Mutating a minibinder against Burkholderia ACC deaminase

The target, 1-aminocyclopropane-1-carboxylate (ACC) deaminase from Burkholderia, possibly just one domain of it: MPSCDETAAARWWQPPSSPTLVCIVGDDTLPAACCGALANRLAGVPQVALLSCAEPARLHALWLDARERMPAEAAQVERALGRLSRDVRLLLWSQQPASLDWVGGVHGHQTFVVRHCPLTCDETELRRAADAALTLLRSAMRLRIDAEY

The starting binder, 94 residues long: MTYQELVVDVLQEMLEDAIKAAKEDGKDYSKLDALKEKIEYLFGDEEYELEVEDLEELIEETEELIKENPKGKKKLKLMIEILEVQIENLKANQ

This is the structural model for those sequences.
């Protein structure tokens, strides 16, 4: 978490832009430096965005129970994901990625998972996450053509 | 793999697909082969600093190749989109 007073349910570490095709979604199970370090590594990659979601299992329960009104914290995640075009793919980066599975259902984004659970923010784990994002980006670039033409 | 390597790989794949389409259509593909070599040079040389003008020339050449190779149009248009993203990325980092 960036500070003791920070309670944002959704935070952009690398915001989406027009060419964004992949959004990494991390959470608070990651070591504290992970999202910042991965964002630094991906700074020159305009097609990958990085979002973190606080307490995803709790927000999932709130989102499932929202029948008439969405709680403010779940609305933060909904609005963040709403910045992504419909063909953007989500890449879950978490020690408990099943707790994040629901984010794909918010606006209908296909989801994928970084296979290794990051226990540290060392170069190996950052490379694995970045490589997973680039692999997914390559796949997304090919499929975008069929959707556009 | 680096992002630049990914970009080159995708561009080359699109050109290979366009070459296959030209062969199946009985069209000349020599200019598509030349474009593959040009991309390899522009993106592969560590000492060469890629410029916006380089990418704009690639786009112009690709637009002309679409006219000559209509069966490869979809792949060549993807290539143009990718090059346009690289232009915007280069401008943002200047």
């Amino acid at each position: 978490m960036p500070s003791c007073d920070e309670t944002a349910a959704a935070r952009w570490w690398q915001p989406p832009s027009s060419p964004t095709l992949v959004c990494i979604v991390g959470d608070d199970t990651l070591p504290a430096a992970c999202c910042g370090a991965l964002a630094n590594r991906l700074a020159g990659v305009p097609q990958v965005a990085l979002l973190s979601c606080a307490e995803p299992a709790r927000l999932h329960a709130l989102w499932l129970d929202a029948r008439e009104r969405m709680p403010a914290e779940a609305a933060q995640v909904e609005r963040a994901l709403g910045r992504l075009s419909r063909d953007v793919r989500l890449l879950l980066w978490s020690q408990q990625p099943a707790s994040l599975d629901w984010v794909g259902g918010v606006h209908g984004h296909q989801t994928f998972v970084v296979r290794h659970c990051p226990l540290t923010c060392d170069e190996t784990e950052l490379r694995r996450a970045a490589d997973a994002a680039l692999t997914l980006l390559r796949s997304a670039m090919r499929l975008r053509i069929d959707a556009e033409y | 793999m680096t992002y630049q390597e990914l970009v080159v790989d995708v561009l080359q794949e699109m050109l290979e697909d366009a070459i296959k389409a030209a062969k199946e259509d009985g069209k000349d593909y020599s200019k598509l082969d030349a474009l593959k070599e040009k991309i390899e040079y522009l993106f592969g040389d560590e000492e060469y600093e890629l410029e916006v003008e380089d990418l704009e020339e690639l786009i112009e050449e690709t637009e002309e190749l679409i006219k000559e190779n209509p069966k490869g149009k979809k792949k060549l248009k993807l290539m143009i989109e990718i090059l346009e993203v690289q232009i915007e990325n280069l401008k943002a980092n200047q």

The site combined a helical stretch of the target, carrying hydrophobic L134, L137, M141 and I145 alongside R138, R142 and R144, with loops around P19 and G44 to Q47. The binder met it with helices 1 and 4. Every structure and binding effect described here was computed, not measured.

The first candidate was D17E/E49N/Q86L, at binder positions with no lasting target contact. It was predicted to bind about as strongly as the starting design and was not kept. E17 only grazed the target's R142, while N49 and L86 formed no stable contacts, so the interface had hardly changed.

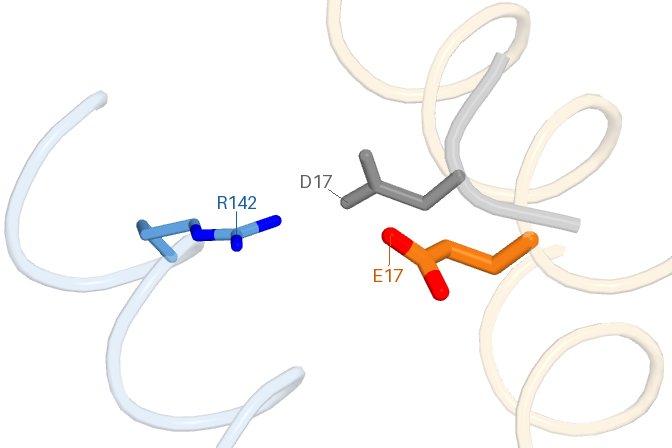
D17E near R142, with the old side chain in gray, the new one in orange and target residues in blue. Each close-up shows one of several predicted models, with close polar atoms joined by dashes; the discussion ignores those that don't recur across predictions.

D17N/E81R changed D17 along with E81, which formed a salt bridge from helix 4 to the target's R144. The variant was predicted to engage the target less strongly than the starting design. Neither new residue held a contact, and the binder's Y3 and N89 lost their hold on L134 and G44, respectively. Putting a positive charge opposite an arginine was the likely cause.

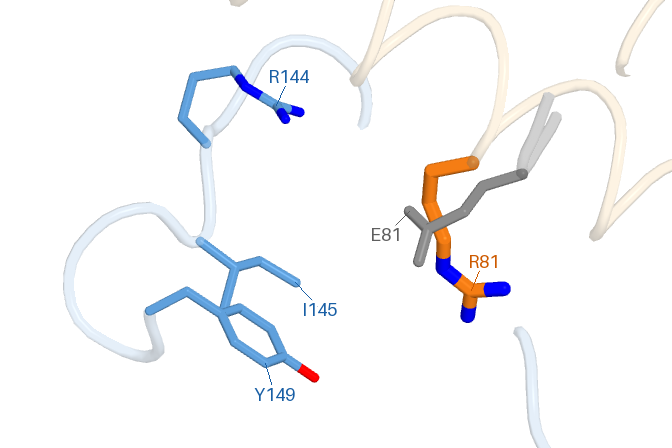
E81R with the target's R144, I145 and Y149.

M79V/I87V shortened two helix 4 residues that sat clear of the target. In terms of predicted binding, it was superior to the starting design, and it became the best design so far. Neither valine reached the target, and the binder's L6 even lost its packing against M141, so the contacts did not explain the gain.

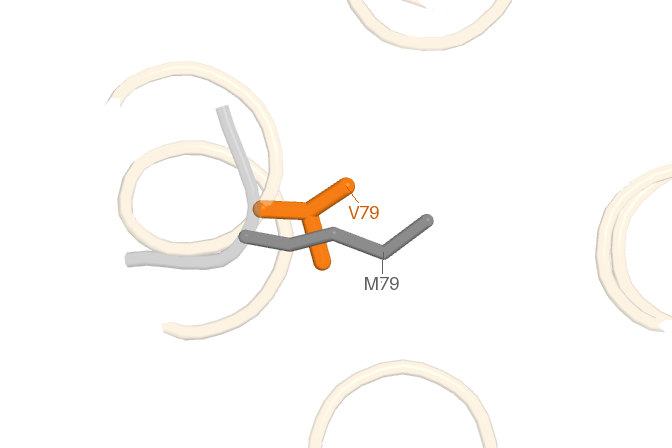
M79V, with no target residue close enough to draw.

Next came T2I/Y3W/K75L. The binder's T2 brushed L134, while Y3 lay against V45, P46, L134 and L137 and hydrogen-bonded to Q47. K75 rested on I145, near the like charge of R142. With these mutations, the binder was expected to grip far more loosely than the best design so far. No reliable pose emerged. Tryptophan may have been too bulky for the tyrosine's place, though the other mutations could have contributed.

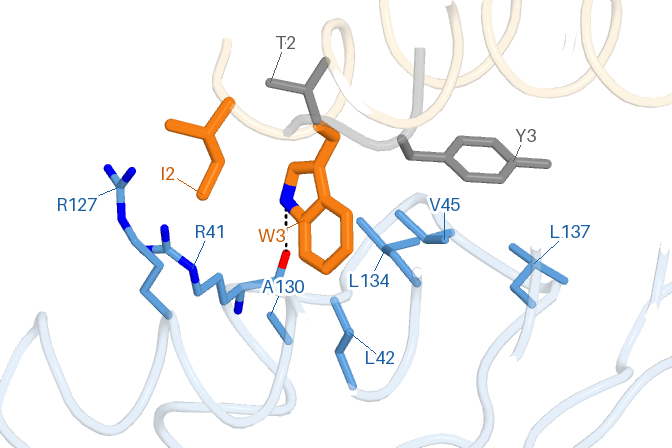
Y3W and T2I with target residues including V45, L134 and L137.

M1P/L6E replaced M1, which lightly touched the target's D131 and L134, and L6, which packed against L134, L137 and R138. This variant was computed to bind far less strongly, and it could not be placed with confidence. Even with R138 nearby, a carboxylate was presumably a poor partner for the target's leucines.

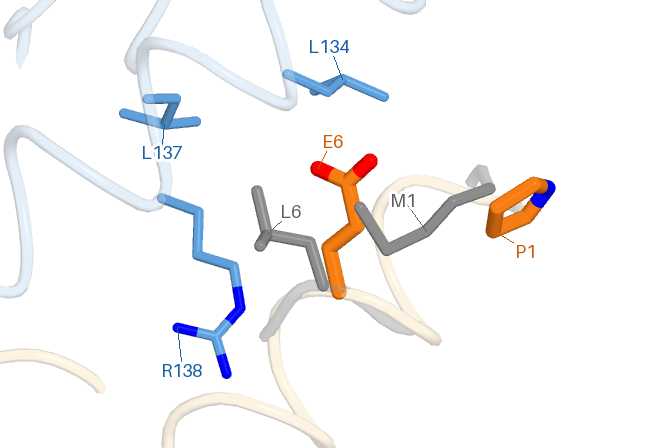
L6E and M1P laid onto the earlier design's pose, with the target's L134, L137 and R138.

Y3E/E81D removed the ring bridging the target's loop and helix, and shortened the acid that paired with R144 near the like-charged E148. The modelled binder engaged the target much less strongly than the best design so far, with no dependable pose. Glutamate likely could not replace the ring's hydrophobic packing, and aspartate may have added to the loss.

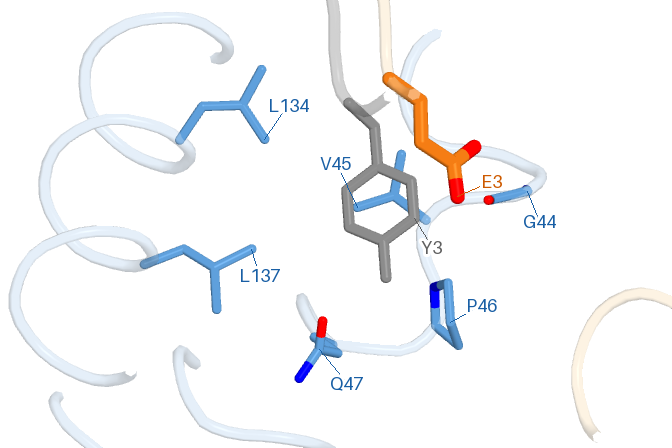
Y3E laid onto the earlier design's pose, with target residues including V45, P46, Q47, L134 and L137.

V85R/N89S altered the end of helix 4, where V85 sat against the target's P19 and Q47, and N89 touched P46 and hydrogen-bonded to the G44 backbone. For predicted binding, the pair left the binder far inferior, and its placement was uncertain. A long, charged arginine plausibly fitted badly in the valine's spot, but its effect could not be separated from the serine's.

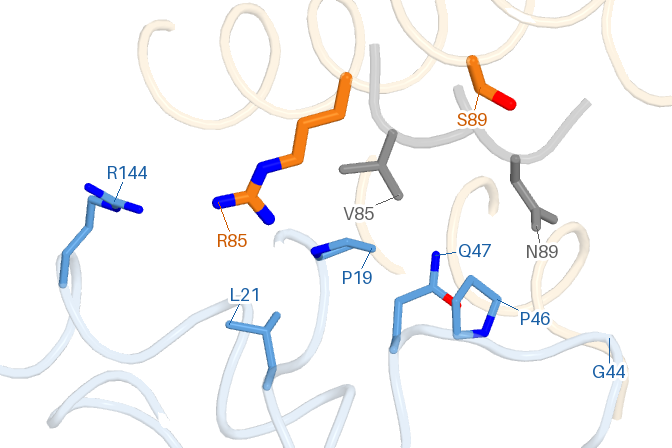
V85R and N89S with target residues including P19, G44, P46 and Q47.

L6N/D9N/E13L changed a whole face of helix 1. L6 packed on the target's leucines, D9 formed a salt bridge with R138, and E13 paired with R138 and R142. Once these were mutated, the expected grip was far looser, and no convincing pose was found. Losing hydrophobic packing and charge pairing together was a reasonable explanation.

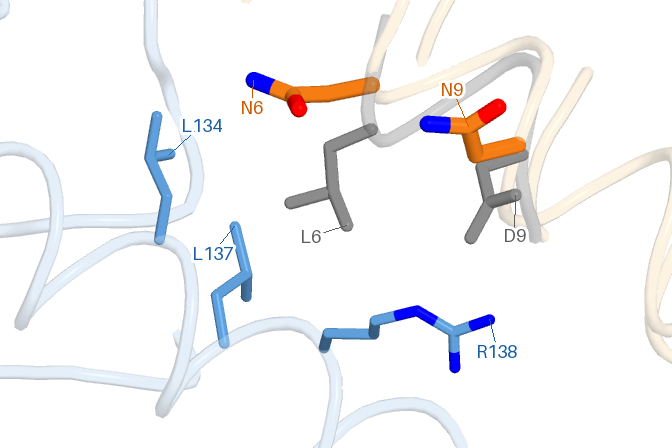
L6N and D9N laid onto the earlier design's pose, with the target's L134, L137 and R138.

L6F/D9E revisited the leucine lying on L134, L137 and R138 and the aspartate paired with R138. This candidate was expected to bind about as strongly as the best design so far, which stayed in place. F6 and E9 kept the same partners. Elsewhere, the binder's M1, D17 and V85 gained contacts with D131, R142 and P46, respectively, while Y3 lost its packing on P46, L134 and L137. Retaining a hydrophobe and an acid apparently sufficed, with gains and losses perhaps cancelling.

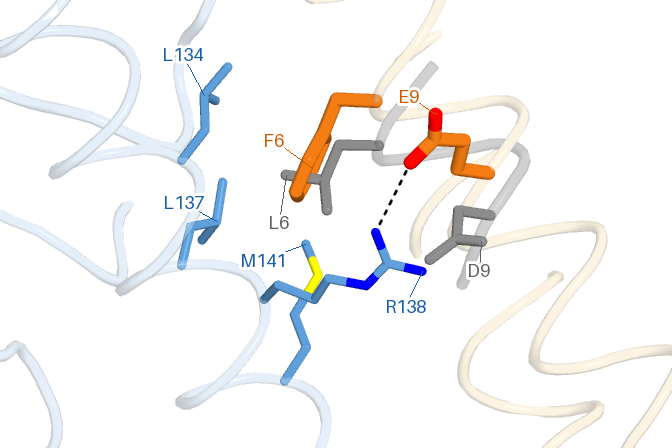
L6F and D9E with the target's L134, L137, R138 and M141.

K75T/I82V trimmed the lysine on the target's I145, near R142, and the isoleucine on M141. The variant was computed to engage the target about as strongly as the best design so far and was not adopted. T75 made no lasting contact, V82 still reached M141, and the binder's L78 picked up R144. Any relief from charge repulsion may have been offset by lost packing on I145.

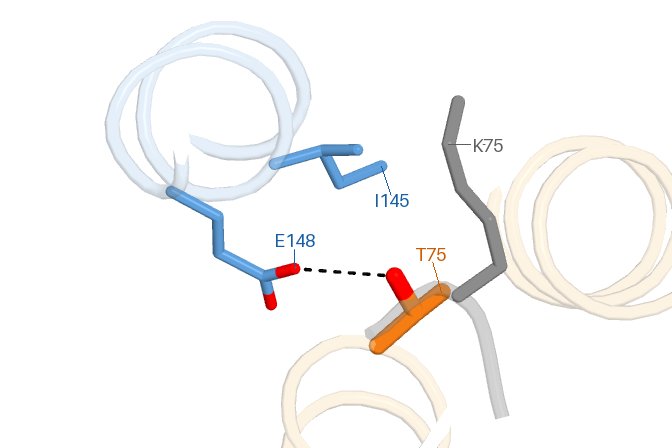
K75T with the target's I145 and E148.

K75H/N89F replaced that same lysine and the asparagine that met the target's G44 backbone and P46. In predicted binding, it was superior to the best design so far and took its place. H75 only skimmed I145, while F89 packed against G44 and P46 without the old hydrogen bond. Aromatic rings often sit well on proline and glycine, which may explain the gain, although histidine's weaker charge near R142 could also have helped.

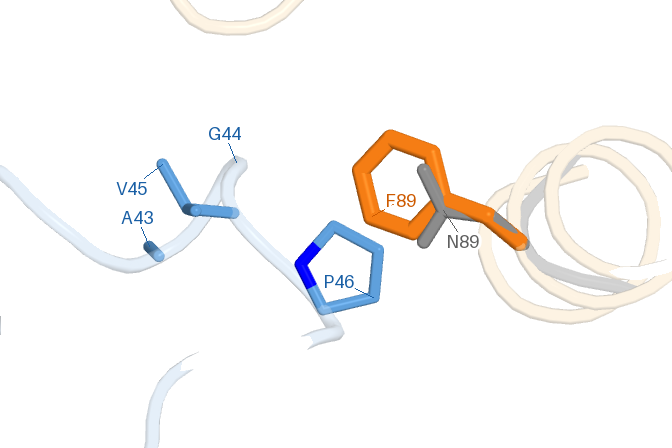
N89F with the target's A43, G44, V45 and P46.

D17E/V52I/E81W combined two positions lacking regular target contact with the glutamate that lay against R144 and formed a salt bridge to it. With these in place, the binder was predicted to grip more tightly, and all three were carried forward. E17 and I52 stayed off the target, but W81 spread across P19, L21, Q47, M141 and R144. That broad packing probably outweighed the lost salt bridge, though tryptophan was never tested alone.

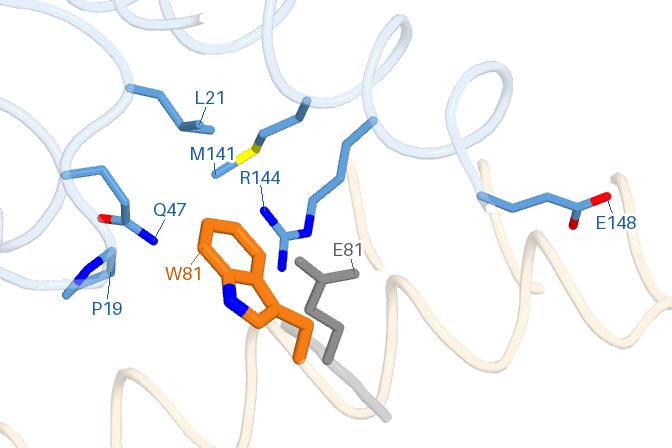
E81W with the target's P19, L21, Q47, M141, R144 and E148.

E51Q/W81D changed a binder loop residue that made no stable contact, plus the tryptophan spanning P19, L21, Q47, M141 and R144. It was predicted to bind less strongly than the best design so far. D81 restored a salt bridge to R144 but gave up the ring's packing, and Q51 stayed away from the target. This supported the inference that covering the patch mattered more than pairing with its arginine.

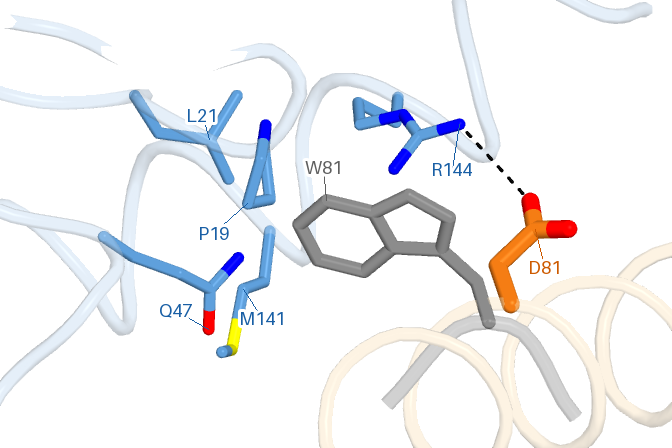
W81D with the target's P19, L21, Q47, M141 and R144.

In K74Y/V85L, the original lysine rested on the target's I145 and E148, and the valine on P19 and P46. The variant was predicted to engage the target far less strongly. The pose shifted: Y74 kept only E148, L85 added Q47, and the binder's F89 came off P46. The bulkier side chains may have displaced helix 4, though either mutation could have been responsible.

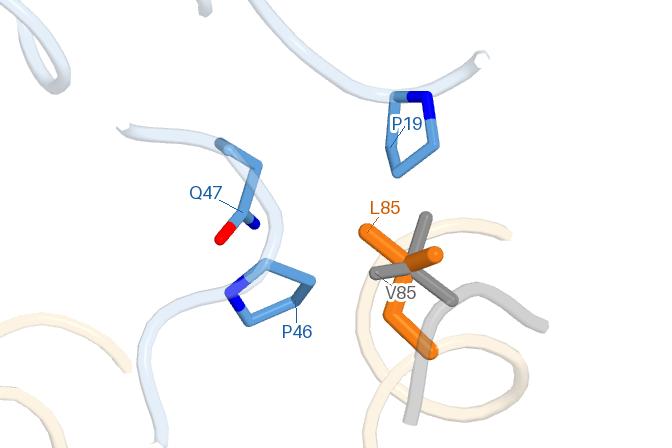
V85L with the target's P19, P46 and Q47.

M1I/Y3R replaced M1, which packed on L134 and hydrogen-bonded through its backbone to D131, and Y3, which lay against V45, P46, Q47 and L134 and hydrogen-bonded to Q47. In terms of modelled binding, the result was far inferior to the best design so far. The binder moved, I1 lost contact, and R3 merely brushed the target's R41, A43 and V45. The binder's Q86 gained a hydrogen bond to G44, but L6, V10 and M14 lost packing along the target helix. Every candidate that replaced Y3 had fared much worse, suggesting an anchoring role, although each carried other mutations.

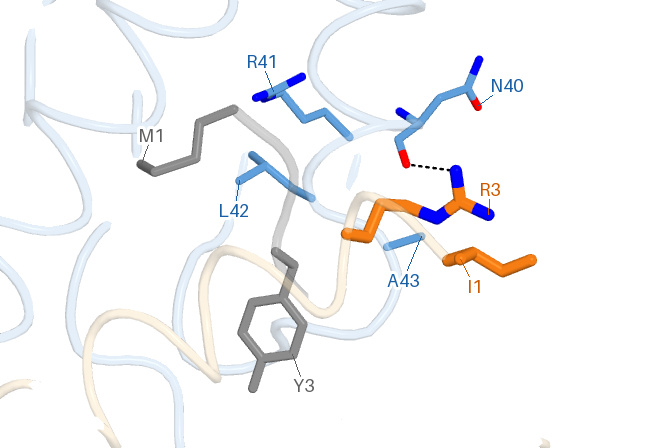
Y3R and M1I, with the old binder laid onto the new pose, beside the target's N40, R41, L42 and A43.

The best design overall was therefore D17E/V52I/K75H/M79V/E81W/I87V/N89F, with a confidently modelled interface and far better predicted binding than the start.

Its sequence: MTYQELVVDVLQEMLEEAIKAAKEDGKDYSKLDALKEKIEYLFGDEEYELEIEDLEELIEETEELIKENPKGKKHLKLVIWILEVQVEFLKANQ

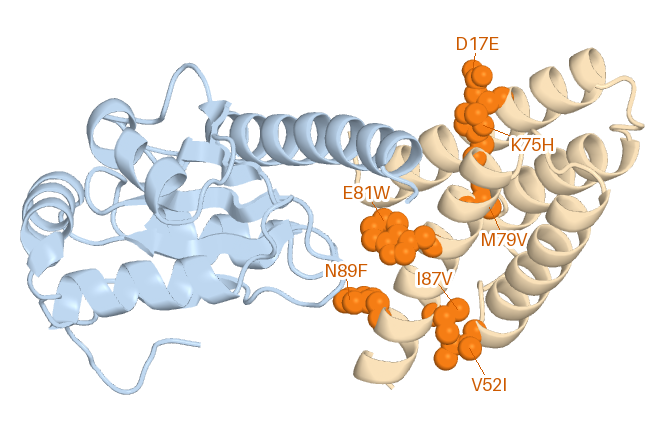
The final complex, with the target in pale blue, the binder in pale orange and side chains that differ from the start as orange spheres.

On binder helix 1, the predictions favored tyrosine at position 3, between the target's V45 to Q47 loop and L134, and leucine or phenylalanine at 6, against L134 and L137. They also favored keeping acids at 9 and 13, facing R138 and R142. Hydrophobic V10, M14, L78 and I82 covered M141 and I145, although only I82 was varied, and it tolerated valine.

On helix 4, the best predicted designs had tryptophan at 81 across the patch from P19 and L21 to M141 and R144, a compact valine at 85, and phenylalanine at 89 on G44 and P46. They kept lysine at 74 and had histidine at 75, both beside I145. With the caveat that mutations always came in groups, the predictions argued against replacing Y3, putting polar or charged residues at 6, stripping the acids from helix 1, placing arginine or aspartate at 81, and enlarging V85.